Side-chain changes in a minibinder against a MEDS domain-containing protein

The site on this MEDS domain-containing protein from Bacillaceae posed a mixed chemical problem. A binder had to pair with the backbone of an exposed strand, cover the nonpolar side chains beside it, and meet a neighbouring helix rich in polar and acidic groups. No assay was run; all structures and effects on binding were computed predictions.

Target sequence: MRDLQQSTCYHIFYSFNDLERYLENAISYILSGIEQGDYVFVIENERIFPLLYKKIEPLLTKVQLDKIKHVNNFDFYCSNGDFHPPTIVAYFSNMLEIYIEKNASIRTWAHVEWGDLQEITCKIEEFEQAANKAVQSMKIISVCAYDEDRLTESLKASLISSHEYTLTDSESFVLIIDQ

Starting minibinder, 73 residues: MSYREFVAEMASEAKSELLRRLAELLGKKELSDLGAYLAVAGFLKENPATDEELREIERFFARYGAPLEIRRR

In the starting model, binder residues 67 to 73 ran alongside the target strand spanning Phe173 to Ile177. The binder's third helix laid Leu34, Tyr37 and Leu38 on the adjacent surface, and the preceding loop reached target Ser28 and Glu35. Each step altered the working design, meaning the best design found up to that point.

Where glutamate 69 to tyrosine and arginine 73 to isoleucine were made, predicted affinity slipped. Both binder residues had hydrogen-bonded to the target strand through their backbones, and Arg73 had also formed a salt bridge with target Asp178. Isoleucine cannot keep that bridge, but the variant could not be placed reliably, and neither change was isolated.

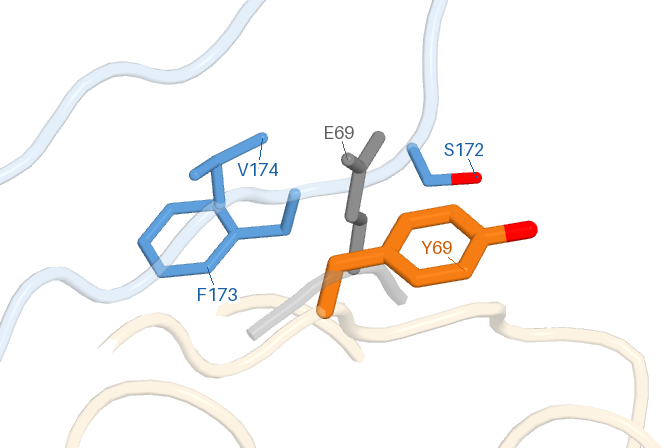
Glutamate 69 to tyrosine near target Ser172, Phe173 and Val174, with the old side chain gray, the new one orange and target residues blue. Dashes in these pictures mark polar contacts in a single prediction; some don't hold up in repeat predictions, and the text doesn't count them.

The next step examined proline 67 to tyrosine with glutamate 69 to isoleucine, and modelled binding was diminished. Binder Pro67 had rested against target Ser172 and, like Glu69, bonded to the backbone of target Phe173. No dependable complex emerged. The rigid proline may have helped align the start of the binder's strand.

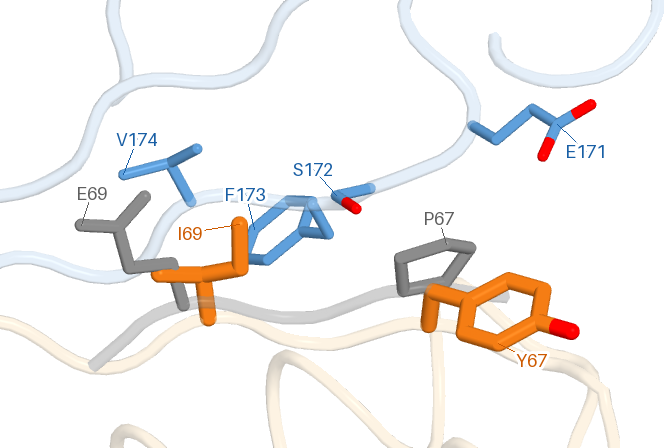
Proline 67 to tyrosine and glutamate 69 to isoleucine beside target Glu171 to Val174.

Proline 67 to leucine with leucine 68 to serine was predicted to be a large setback. Binder Leu68 had lain against the ring of target Phe173, which a small polar serine would cover poorly. The variant's placement was uncertain, and losing the proline could also have contributed.

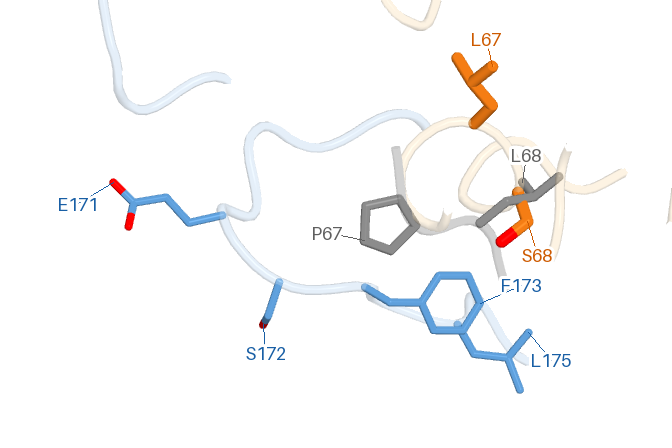
Proline 67 to leucine and leucine 68 to serine near target Ser172, Phe173 and Leu175.

Introducing leucine 34 to glutamate gave looser predicted binding. From the third helix, the leucine had contacted target Asn25, Tyr29, Trp109 and Leu167. The new contacts could not be established, but burying a carboxylate among these largely nonpolar neighbours was probably costly.

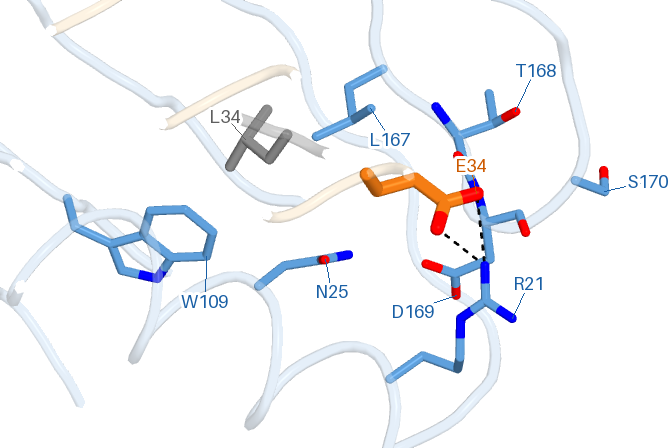
Leucine 34 to glutamate near target Asn25, Trp109 and Leu167.

Carrying lysine 45 to valine, the binder was about unchanged in computed binding. The lysine, late in the third helix, had bonded to the backbone of target Cys9, leaned on Tyr10 and paired with Glu164. Valine only grazed target Ser7, Thr8, Tyr10 and Gln179. Either the lysine's exposed polar contacts were worth little, or new hydrogen bonds from binder Ser32 compensated. The change was not kept.

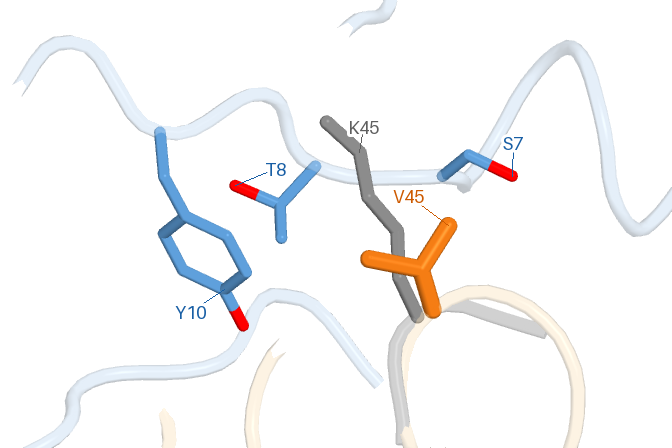
Lysine 45 to valine near target Ser7, Thr8 and Tyr10, with the old binder laid onto the new pose.

Where lysine 28 to glutamate and tyrosine 37 to arginine were combined, predicted affinity fell. Binder Tyr37 had covered target Leu167 and Phe173, while Lys28, in the binder's second helix, had only brushed target Met1. Without a reliable arrangement, the charge reversal could not be separated from the loss of the ring.

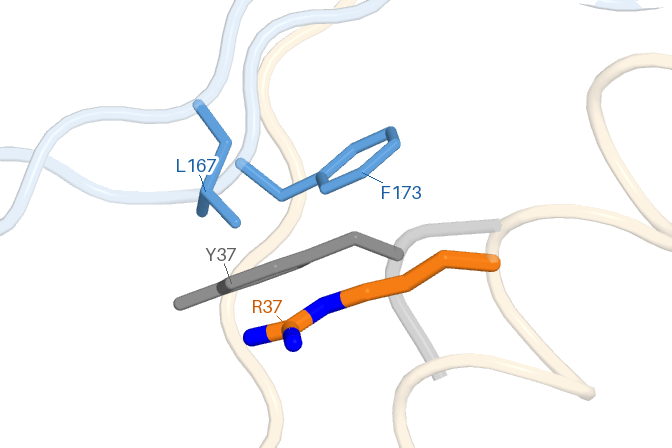
Tyrosine 37 to arginine beside target Leu167 and Phe173.

Lysine 29 to leucine was then examined with tyrosine 37 to glutamine. Modelled binding was greatly enhanced, and this became the working design. In the binder's loop, Leu29 replaced a salt bridge to target Glu35 with packing against target Leu31 and Glu35. Binder Gln37 retained contact with target Phe173 but not Leu167. The binder also shifted, bringing its Leu25 onto target Glu35 and Gln36 and its Lys28 onto Glu35. Closer packing along the target helix plausibly outweighed an exposed ion pair, although neither change could be credited alone.

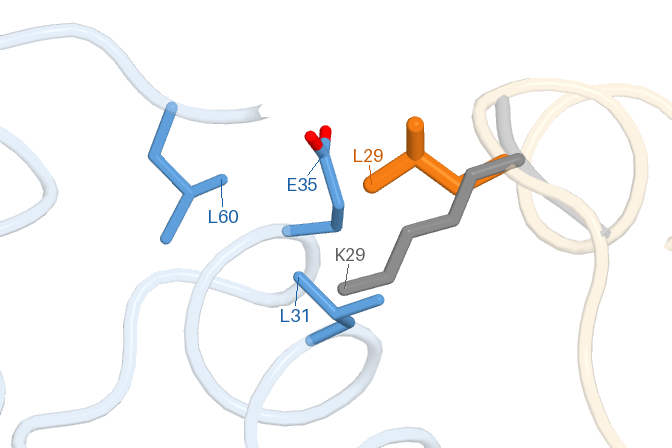
Lysine 29 to leucine near target Leu31, Glu35 and Leu60, with the old binder laid onto the new pose.

Alanine 39 to phenylalanine was a predicted setback. This third-helix position kept its backbone hydrogen bond to target Gln36, and the ring added contact with target Ser32, Glu35 and Gln36. Binder Leu25, however, lost its hold on the latter pair, suggesting that the ring displaced useful packing.

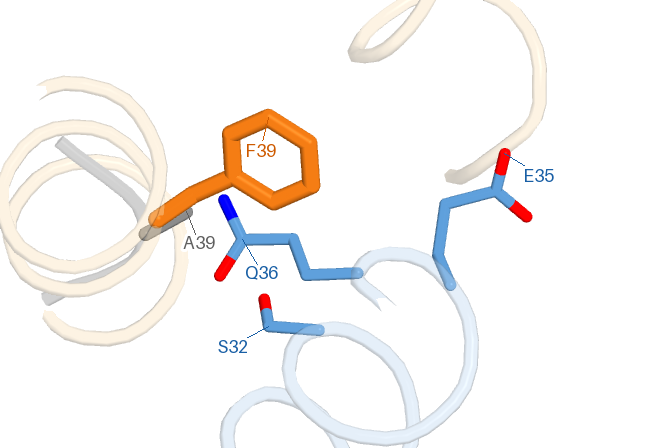
Alanine 39 to phenylalanine beside target Ser32, Glu35 and Gln36.

Introducing glycine 35 to threonine and isoleucine 70 to phenylalanine gave much looser computed binding. Binder Gly35 had skimmed target Asn25, Ser28 and Ser32, while Ile70, on the binder's strand, had nestled against target Leu175 and Ile177. Added bulk could have crowded either site, but no trustworthy structure showed which.

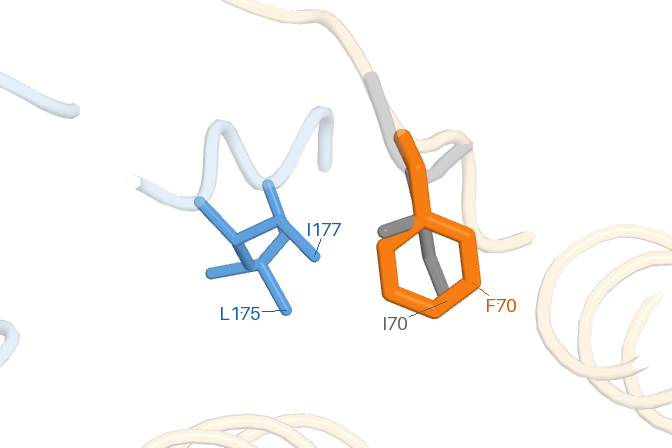
Isoleucine 70 to phenylalanine near target Leu175 and Ile177, with the variant laid onto the earlier pose.

Carrying lysine 28 to arginine and glutamine 37 to arginine, the binder roughly matched the working design in predicted binding and did not replace it. Binder Arg28 added a salt bridge and a hydrogen bond with target Glu35, and Arg37 still lay against target Phe173. The extra polar contacts brought no evident net gain. Arginine at binder position 37 appeared tolerable, at least in this setting.

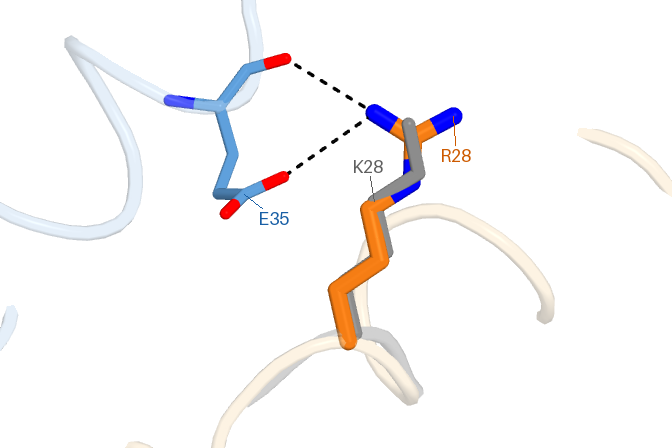
Lysine 28 to arginine beside target Glu35.

Where glutamate 30 to aspartate was made, predicted affinity climbed, and the change joined the working design. The glutamate had made no persistent target contact, and the aspartate scarcely reached target Ser28, so direct contacts did not explain the gain. The shorter side chain may have settled the loop, since binder Leu29 now also met target Ser32. Binder Pro67 also regained its backbone bond with target Phe173.

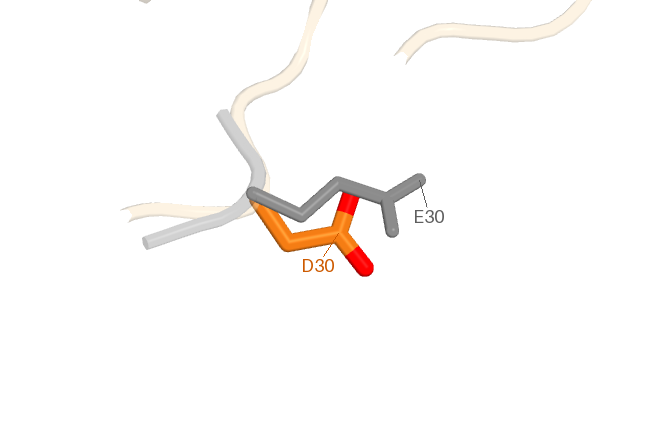
Glutamate 30 to aspartate, with no target residue close enough to be drawn.

The following step examined leucine 31 to serine, and modelled binding was sharply diminished. This loop leucine had packed against target Ser28 and Ser32, whereas serine only brushed the latter. The binder shifted, its Leu25 and Lys28 lost their packing on the target helix, and its Asp30 approached the like charge of target Glu35. The leucine probably braced this whole region.

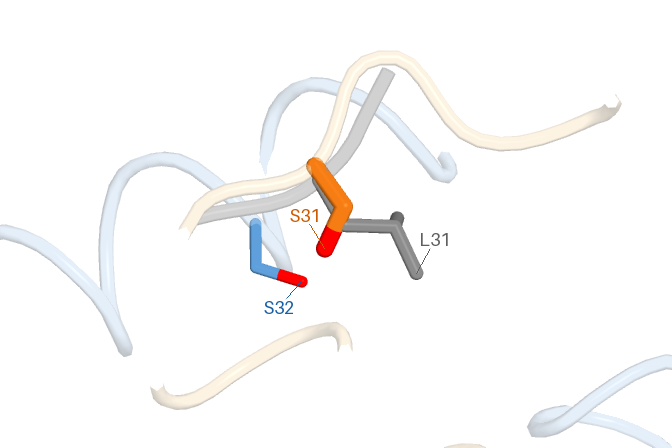
Leucine 31 to serine near target Ser32, with the old binder laid onto the new pose.

Glycine 35 to tyrosine was computed to be a severe setback. The glycine had faced target Asn25, Ser28 and Ser32, and the variant found no convincing placement. Together with the earlier threonine variant, this suggested that the binder and target helices passed too closely here to admit a bulky side chain.

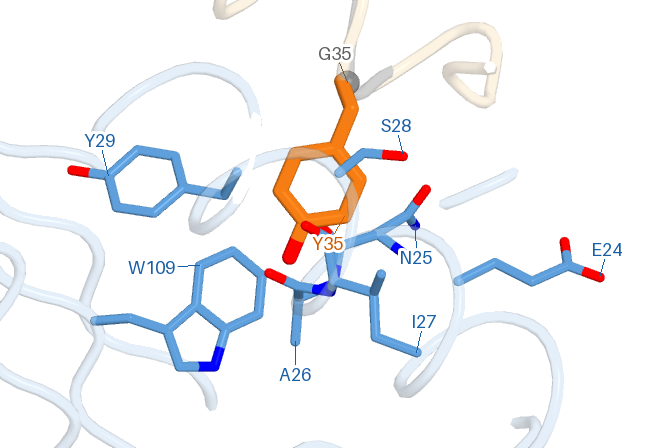
Glycine 35 to tyrosine near target Glu24 to Tyr29 and Trp109, with the variant laid onto the earlier pose.

Introducing aspartate 30 to asparagine and leucine 38 to alanine gave far looser predicted binding. Binder Leu38 had spanned target Tyr29, Leu167 and Phe173, of which alanine reached only Tyr29, and binder Asn30 made no lasting contact. An underfilled hydrophobic patch was a likely cause, although removing the loop's charge may also have mattered.

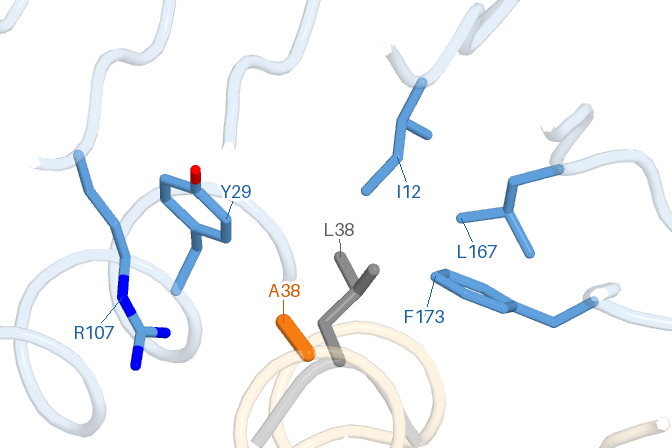
Leucine 38 to alanine near target Tyr29, Leu167 and Phe173.

Carrying alanine 39 to threonine, the binder was strongly impaired in modelled binding. A hydrogen bond to target Ser32 replaced the backbone bond to target Gln36. Binder Leu31 lost contact with that serine, and binder Lys28 lost its salt bridge to target Glu35. Like phenylalanine, threonine apparently disturbed its neighbours, and its branched side chain also suits helices poorly.

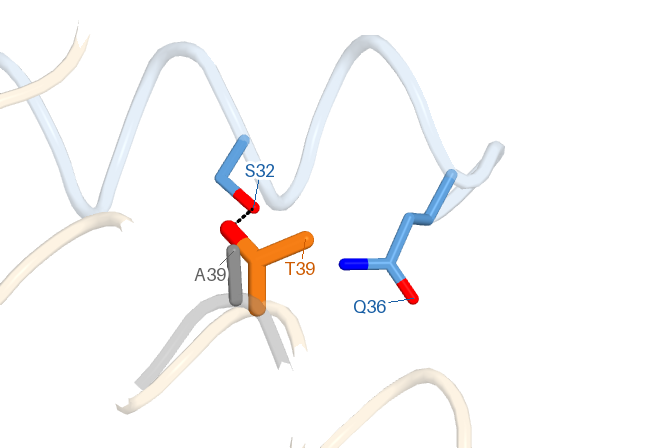
Alanine 39 to threonine beside target Ser32 and Gln36.

Where leucine 25 to isoleucine and leucine 38 to arginine were made, predicted affinity dropped steeply. Binder Leu25 had rested on target Glu35 and Gln36, and Leu38 on the nonpolar patch around target Tyr29. Forcing a charge into that patch was a plausible cause, but the changes were not separated and the complex was poorly defined.

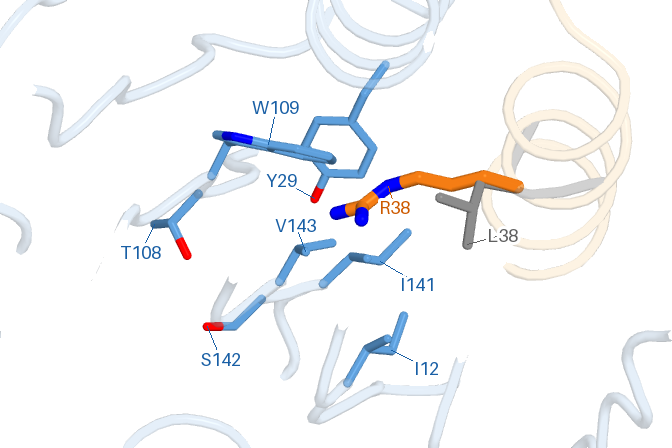
Leucine 38 to arginine near target Ile12, Tyr29 and Trp109, with the variant laid onto the earlier pose.

The best design overall carried lysine 29 to leucine, glutamate 30 to aspartate and tyrosine 37 to glutamine. It was predicted to bind far better than the start, with a confidently modelled interface.

Final sequence: MSYREFVAEMASEAKSELLRRLAELLGKLDLSDLGAQLAVAGFLKENPATDEELREIERFFARYGAPLEIRRR

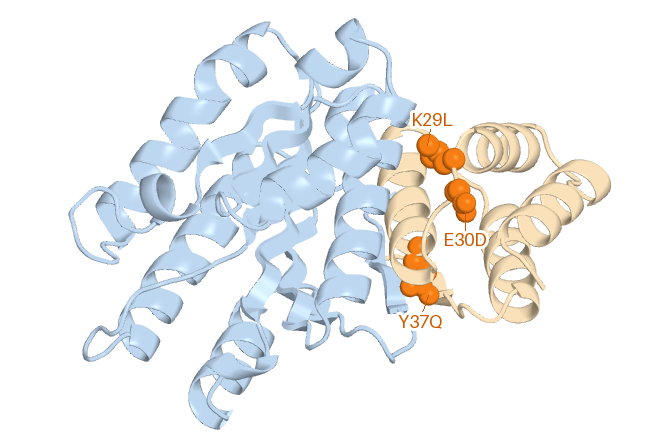
The whole final complex, with the target pale blue, the binder pale orange and side chains that differ from the start as orange spheres.

The predictions favored a binder that preserved backbone pairing with target Phe173 to Ile177, supported by its own Pro67, nonpolar Leu68 and Ile70, and cationic Arg73, although these were only changed in pairs. They favored leucines at binder positions 34 and 38 over the hydrophobic surface around target Leu167, and at 25, 29 and 31 along the target helix. Aspartate was preferred to glutamate at binder position 30, while positions 37 and 45 appeared more permissive. The modelled results argued against charging or shrinking the packing leucines, and against enlarging binder Gly35 or Ala39 where the helices met.